Scientist: The target is the small ribosomal subunit protein bS6 from Chloroflexota, and the binder is a 93-residue minibinder. These are the two chains we start from.

Target bS6: MREYEMTFIITPDLEQEQIDATIEEVQKLVVSQGGQVSKTDVWGRRRLAYPIRKKREGYYVVMQMQLPPEALKELDHSLKLNESILRYLIVRTDK

Starting binder: GELEKQIDKVFDILQDALDNYDEDDEAGGVAVFPLKGESYVLEILFEDGELRFAAKAKSKPPKSEWYKQAVDRKVSRKNLRKDVEEYFEELAQ

Modelled complex:
Amino acid sequence: MREYEMTFIITPDLEQEQIDATIEEVQKLVVSQGGQVSKTDVWGRRRLAYPIRKKREGYYVVMQMQLPPEALKELDHSLKLNESILRYLIVRTDK
Amino acid sequence: GELEKQIDKVFDILQDALDNYDEDDEAGGVAVFPLKGESYVLEILFEDGELRFAAKAKSKPPKSEWYKQAVDRKVSRKNLRKDVEEYFEELAQ
Repeated sequence: MREYEMTFIITPDLEQEQIDATIEEVQKLVVSQGGQVSKTDVWGRRRLAYPIRKKREGYYVVMQMQLPPEALKELDHSLKLNESILRYLIVRTDK
Repeated sequence: GELEKQIDKVFDILQDALDNYDEDDEAGGVAVFPLKGESYVLEILFEDGELRFAAKAKSKPPKSEWYKQAVDRKVSRKNLRKDVEEYFEELAQ
């Protein structure tokens, strides 16, 4: 198990219930890959530094999690397929 | 110290972006880092063969104050470490 921090931006085109559902979906995805989510920090709606898919805002979420490193490839694949997520990056934090 | 750890983290993120550039409209990333008791989001764009990034404070609203802290920086592969160090010194002021 290694420690990771994932930041992701959810499209502003969703209602709050859908935003909440997206956050829960990502948490369940981490668990389905044999991981666990230790903290979810919702930053909220913010202006993007650079437009993404012509959006100028997004809903920012920071998630601290533990995963076996072999699970990252499948997690990354699943996140790329999620049309509600504009951008994400996973960073290892246990150094 | 703490500043050097953040510089190392950002350097690694940007180096990886330069090594693995993807030319679709999703080329880039987003990460967070602490600095002087504040949390910043790092937003990364790769455009026209050049890497750019900006950092924004969590506690600042998105209008004028957020705008003032989102300093856009183009970086070079040759001097990446130095470019990141200079950016952080400017950001910390």

How does the starting design sit?

Colleague: It lays a sheet and one helix against the target's strands. In the model, the binder's V30 rests among the target's T7, I9, R87 and Y88, while V32, S39 and V41 gather around the target's W43. On the same sheet, the binder's E43 hydrogen-bonds through its side chain to target Y60 and to the backbone of A49. K58, in a binder loop, pairs its charge with target D41, and I13 on the first helix meets target V91. All of this, and every verdict on binding we discuss, comes out of a structure prediction model; nothing has been measured at the bench.

Scientist: The first candidate has two changes, K9R and Y67P. K9, on the binder's first helix, only grazes the target's E5 and V91, and Y67, in a loop, has no lasting contact. Would swapping them in improve our hit?

Colleague: Yes, by a wide margin in the prediction, so both changes are carried forward. R9 now forms a salt bridge with target E5, while P67 still touches nothing steadily. K56 loses its side-chain hydrogen bond to the backbone of target R47. Arginine's larger charged group may reach the acid better than lysine's, but the changes came together, so neither can claim the gain.

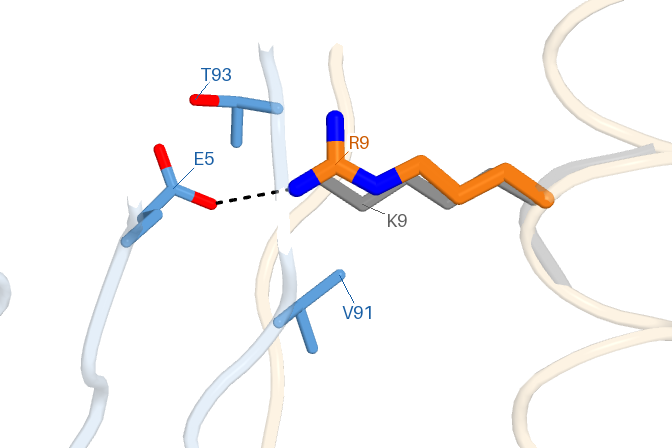
K9R up close, with the old side chain in gray, the new one in orange and the target's E5, V91 and T93 in blue. The close-ups each come from a single predicted structure, whose polar contacts are dashed; the description keeps to bonds found in a majority of the models.

Scientist: Next, F53L with P62L. F53, on the binder's third strand, gives a backbone hydrogen bond to target Y50. P62, in the loop after it, lies against target R46 and shares a backbone-to-backbone hydrogen bond with R47. Would this pair hurt how the binder sticks?

Colleague: Yes, it's predicted to hurt, so the current lead stays. L62 still lies against R46, but its hydrogen bond with R47 is gone, as is the one from position 53 to Y50. Losing both anchors fits the weaker prediction, though the pair can't be separated.

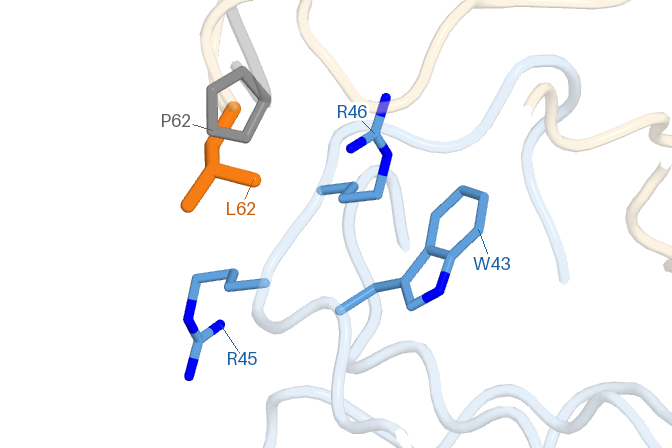
P62L in close-up, with the target's W43, R45 and R46.

Scientist: Then R9F with P62V. R9 holds the salt bridge to target E5, and P62 has the R46 and R47 contacts we just covered. How does this candidate stack up against the current lead?

Colleague: Far behind it, by the model's reckoning, and the lead is unchanged. The model doesn't settle on a reliable placement, so there are no new contacts to read. Phenylalanine has no charge to offer E5, which may contribute, but P62V could matter just as much.

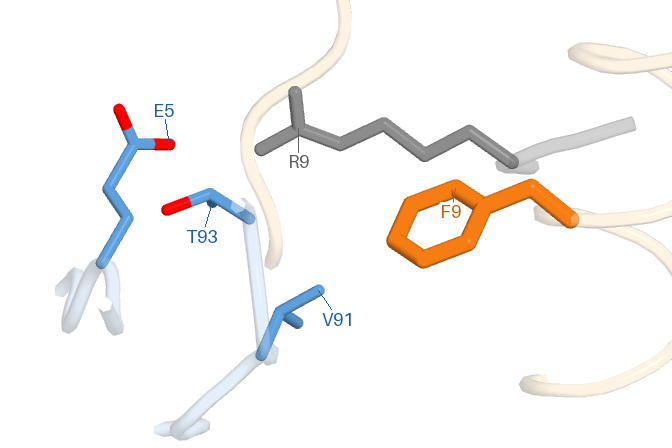
R9F in close-up, with the target's E5, V91 and T93.

Scientist: What about D72E? D72 is on the binder's fourth strand and has no steady contact with the target. Does the longer acid improve on the current lead?

Colleague: No, it's a lateral move in the prediction, and the lead keeps D72. E72 doesn't reach the target either. The negative charge is kept, so little of the chemistry has changed.

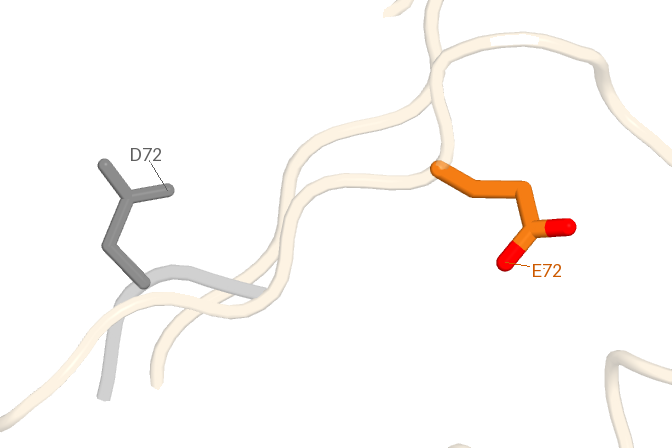
D72E, with the old binder laid onto the new pose and no target residue close enough to be drawn.

Scientist: Now E43I, in the middle of the binder's second strand. E43 packs against target A49, Y50 and Y60, and its side chain hydrogen-bonds to Y60 and to the backbone of A49. Would isoleucine hurt binding?

Colleague: Yes, badly, according to the model, so E43 stays. No trustworthy pose comes back. Isoleucine is greasy and can't make either hydrogen bond, which would leave those polar partners on the target unsatisfied.

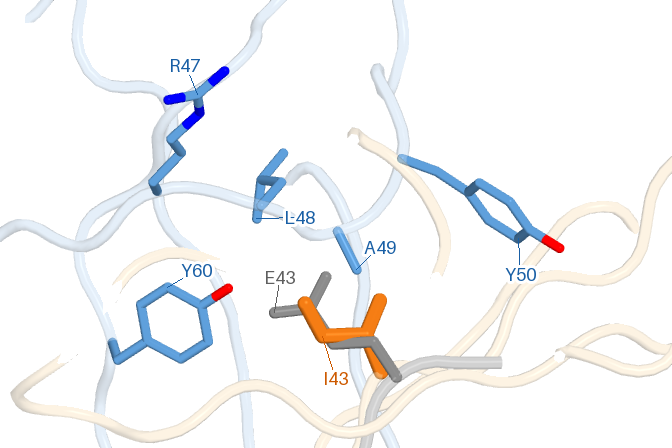
E43I in close-up, with the target's R47, L48, A49, Y50 and Y60.

Scientist: R52L is next. R52, on the third strand, lies against target Y50. Where does leucine land relative to the current lead?

Colleague: Roughly level, as predicted, so the lead isn't replaced. L52 still rests on Y50. The contact seems to need some side-chain bulk rather than arginine's charge.

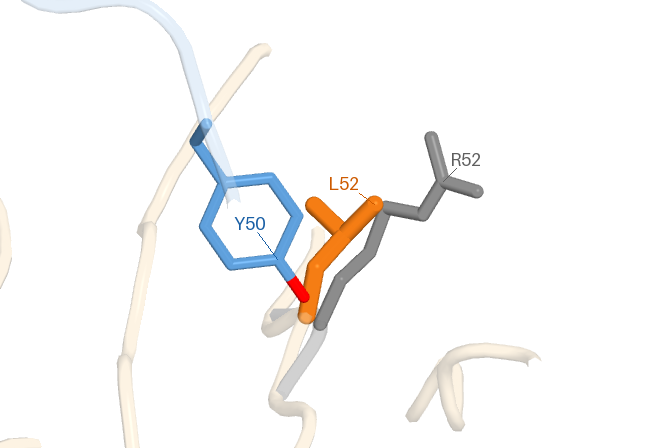
R52L in close-up, with the target's Y50.

Scientist: Another pair, I13Y and E26Q. I13 sits on target V91. E26, in a loop, packs against target R53 and forms a salt bridge with it, and its backbone hydrogen-bonds to R87. Would this candidate be an improvement?

Colleague: No, it's a severe setback in the prediction, and the lead stands. The pose is too uncertain to interpret. Glutamine lacks the charge that pairs with R53, and tyrosine is bulkier and more polar than isoleucine, but we can't say which change does the damage.

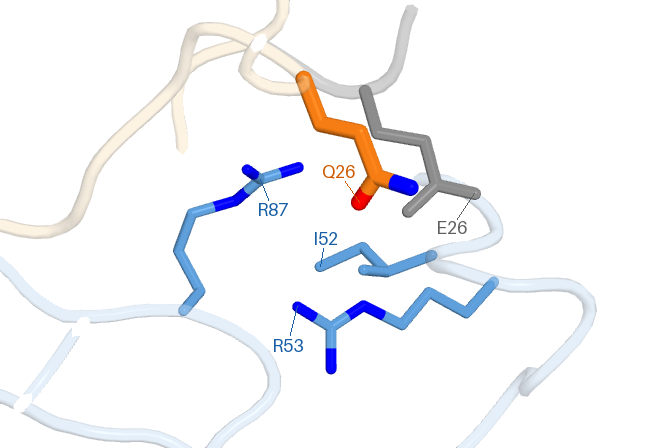
E26Q in close-up, with the target's I52, R53 and R87.

Scientist: Back to position 72, with D72N this time. The aspartate still touches nothing on the target. Does asparagine hurt?

Colleague: No, it's expected to help, and N72 joins R9 and P67 in the current lead. N72 makes no target contact itself, but A54 gains a backbone hydrogen bond to target Y50. D72E kept the charge and came out level, so removing the charge may be what counts. The contacts don't show how that would work.

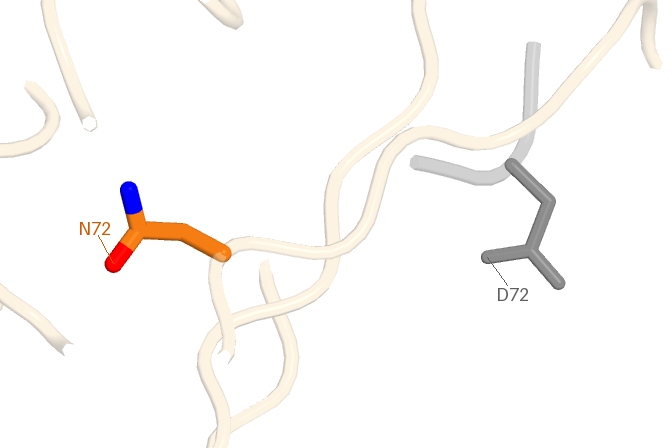
D72N, with the old binder laid onto the new pose and no target residue close enough to be drawn.

Scientist: V30D and W66L go in together. V30, on the first strand, now packs against target T7, I9, Y60, R87 and Y88. W66, in a loop, covers target L48 and A49, and its side chain hydrogen-bonds to the backbone of R47. How does that compare with the current lead?

Colleague: Far behind, in the model's view, and neither change is kept. There is no dependable pose. Aspartate puts a charge where V30 met greasy neighbours, and leucine can't replace tryptophan's hydrogen bond. Either loss could be to blame.

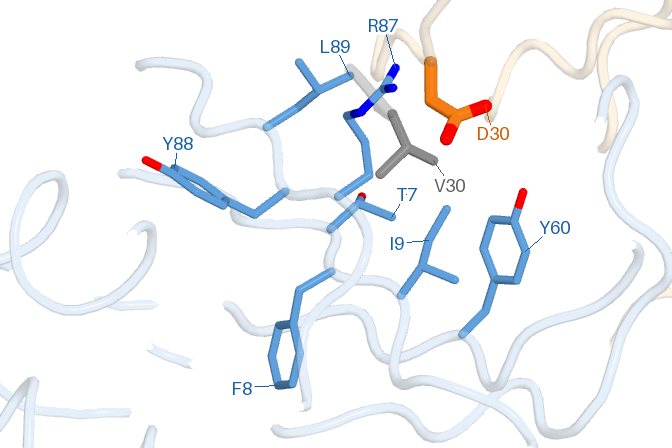
V30D in close-up, with the target's T7, F8, I9, Y60, R87, Y88 and L89.

Scientist: K60G is a single change in the loop after the third strand. K60 contributes a backbone hydrogen bond to target R46. Would glycine be a better choice?

Colleague: No, it's predicted to be much worse, so K60 remains. G60 has no steady contact, and nearby K63 loses its salt bridge to target E57. K56 regains its hydrogen bond to the R47 backbone, but that evidently doesn't compensate. Glycine is very flexible, so the loop may no longer be held in place.

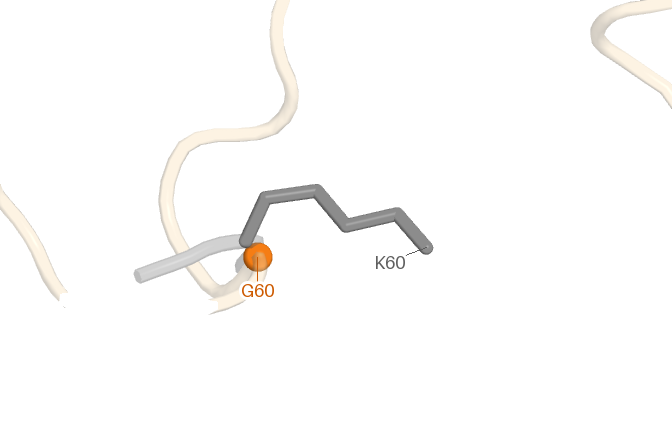
K60G in close-up, with no target residue close enough to be drawn.

Scientist: L45D swaps a greasy residue for an acid on the second strand. L45 packs against target Y50. Does that hurt?

Colleague: No, there's likely no real effect, and the lead keeps L45. D45 still touches Y50 and adds a salt bridge to target R87, while E26 gives up its backbone hydrogen bond to that same arginine. One contact with R87 seems to be traded for another.

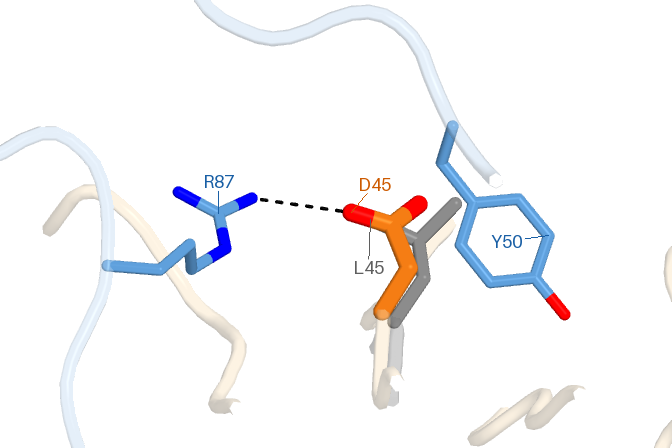
L45D in close-up, with the target's Y50 and R87.

Scientist: And K58F? K58 forms the salt bridge to target D41, packs on W43 and gives a backbone hydrogen bond to R46. How does phenylalanine stack up?

Colleague: Far behind the current lead in the prediction, so K58 stays. F58 packs against W43, R46 and Y60, but V32 and V41 both lose their hold on W43, and E43 loses its packing on Y50. The large ring may crowd its neighbours, and it leaves D41 without a charge partner.

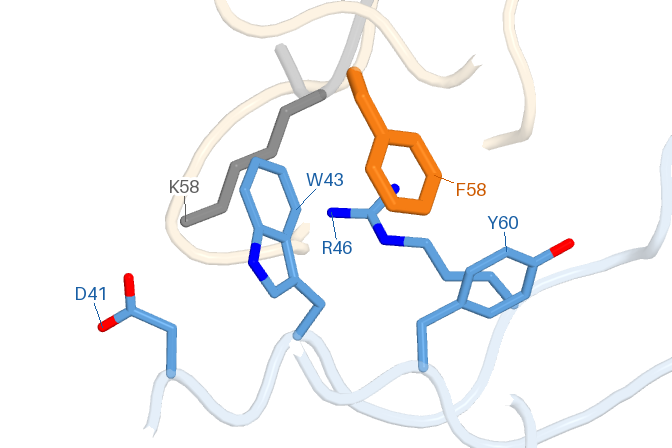
K58F in close-up, with the target's D41, W43, R46 and Y60.

Scientist: A27T comes with V30Q. A27, in a loop, just grazes target R87, and V30 has the broad packing described earlier. Is this pair an improvement?

Colleague: No, it's a large predicted setback, and the lead holds. Q30 keeps T7 and I9 but loses Y60, R87 and Y88. T27 has no steady contact, and A54's backbone hydrogen bond to Y50 disappears. A polar side chain seems a poor match for V30's site, though A27T may share the blame.

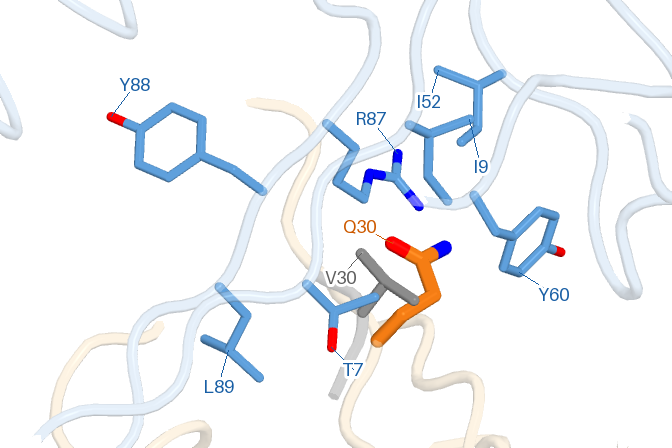
V30Q in close-up, with the target's T7, I9, I52, Y60, R87, Y88 and L89.

Scientist: Next, V41I with Q69N. V41, on the second strand, packs against target W43 and Y60, and Q69, in a loop, rests on Y50. Would these changes weaken the binder's grip?

Colleague: Yes, the model expects weaker binding, so both are dropped. I41 keeps W43 and Y60 and adds R46, yet the shorter N69 no longer reaches Y50. That lost contact is a plausible cause, but the extra bulk at 41 can't be cleared.

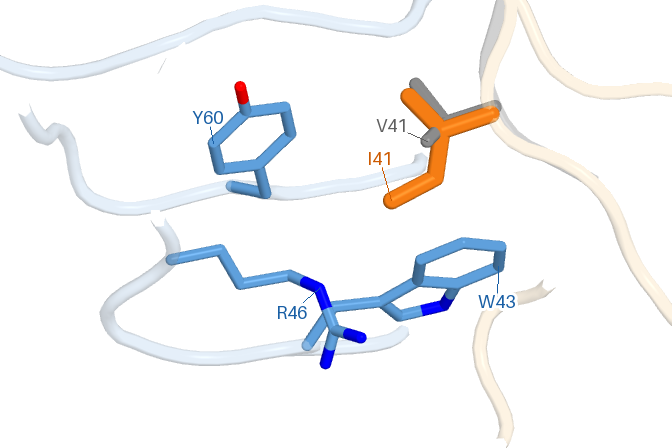
V41I in close-up, with the target's W43, R46 and Y60.

Scientist: V32M, then. V32, on the first strand, packs against target W43 and V62. Where does methionine put us?

Colleague: Behind the current lead, by prediction, so V32 stays. M32 touches E5 and W43 but gives up V62. Methionine is longer and more flexible than valine, and probably fills this spot less neatly.

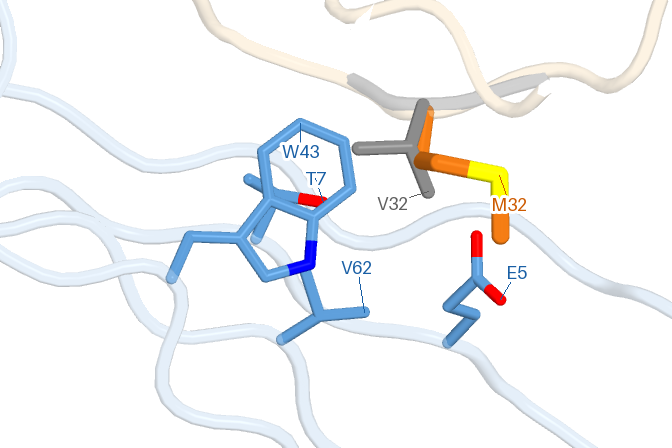
V32M in close-up, with the target's E5, T7, W43 and V62.

Scientist: R52L returns, now with S64Q. R52 packs on target Y50, and S64, in a loop, just brushes R47. Does this pair beat the current lead?

Colleague: No, it's predicted to be a step back, and neither change is kept. L52 still packs on Y50 and Q64 still only brushes R47. E65 gains a salt bridge and packing with R47, and V71 reaches A49, while A54 loses its backbone hydrogen bond to Y50. R52L alone came out level on an earlier lead, so suspicion leans towards S64Q or the combination. The contacts don't settle it.

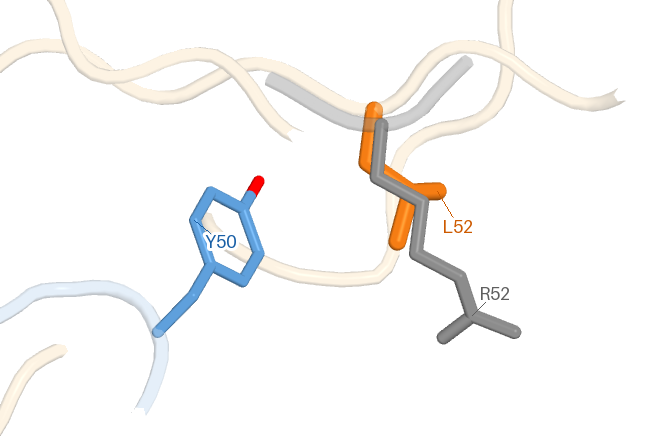
R52L in close-up, from the candidate that also carries S64Q, with the target's Y50.

Scientist: R52Y and W66Y put in two tyrosines. R52 is on Y50 again, and W66 covers target L48 and A49 while hydrogen-bonding to the R47 backbone. Would that hurt?

Colleague: Yes, severely, in the model's estimate, so the lead is unchanged. Y52 still packs on Y50, but Y66 keeps only L48, and K60 loses its backbone hydrogen bond to R46. Tyrosine is smaller than tryptophan and seems to cover less here, though the changes weren't separated.

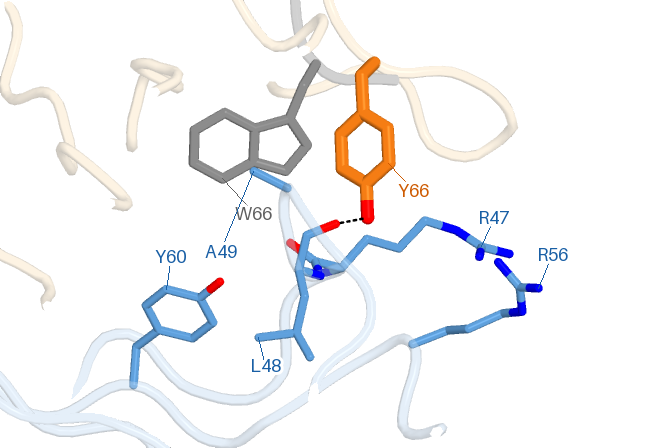
W66Y in close-up, with the target's R47, L48, A49, R56 and Y60.

Scientist: So where does that leave the design?

Colleague: The best design is the start plus K9R, Y67P and D72N, and it is predicted to bind far better than the start.

Final binder: GELEKQIDRVFDILQDALDNYDEDDEAGGVAVFPLKGESYVLEILFEDGELRFAAKAKSKPPKSEWPKQAVNRKVSRKNLRKDVEEYFEELAQ

Colleague: Its modelled interface keeps the V30, V32, V41 and E43 core and the K58 pairing with target D41. It also shows P62 and W66 along target R46 to A49, K63 paired with E57, and D25 paired with K80. R9's salt bridge to E5 isn't among the final confident contacts, so that explanation of the early gain stays tentative.

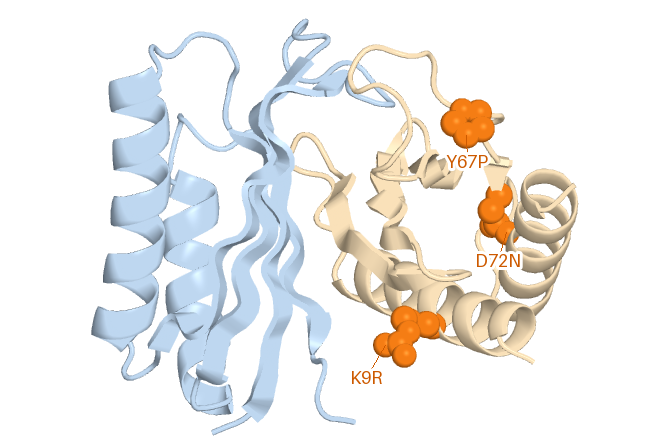
The whole final complex, with the target in pale blue, the binder in pale orange and the side chains that differ from the start as orange spheres.

Scientist: What does this target want from a binder, then?

Colleague: The predictions favor compact, greasy side chains on the sheet. Valine at 32 beats methionine. Valine at 30 looks important too, since both polar replacements fell far behind, though each had a partner change. Valine at 41 is the safe choice, with isoleucine tested only alongside Q69N.

Polar groups belong where the target offers a partner. Glutamate at 43 serves Y60 and the A49 backbone, and lysine at 58 answers D41; replacing either alone was predicted to be very costly. In the loops, the model favors keeping lysine at 60 over glycine. Proline at 62 and tryptophan at 66 also look worth keeping, but they were only changed in pairs.

Some positions are more forgiving. Leucine at 52 and aspartate at 45 each came out level when tested alone. Away from the contacts, position 72 seems to prefer a neutral asparagine to an acid. The things to avoid are greasy replacements for E43 or K58, polar ones for V30, and a loosened loop at 60.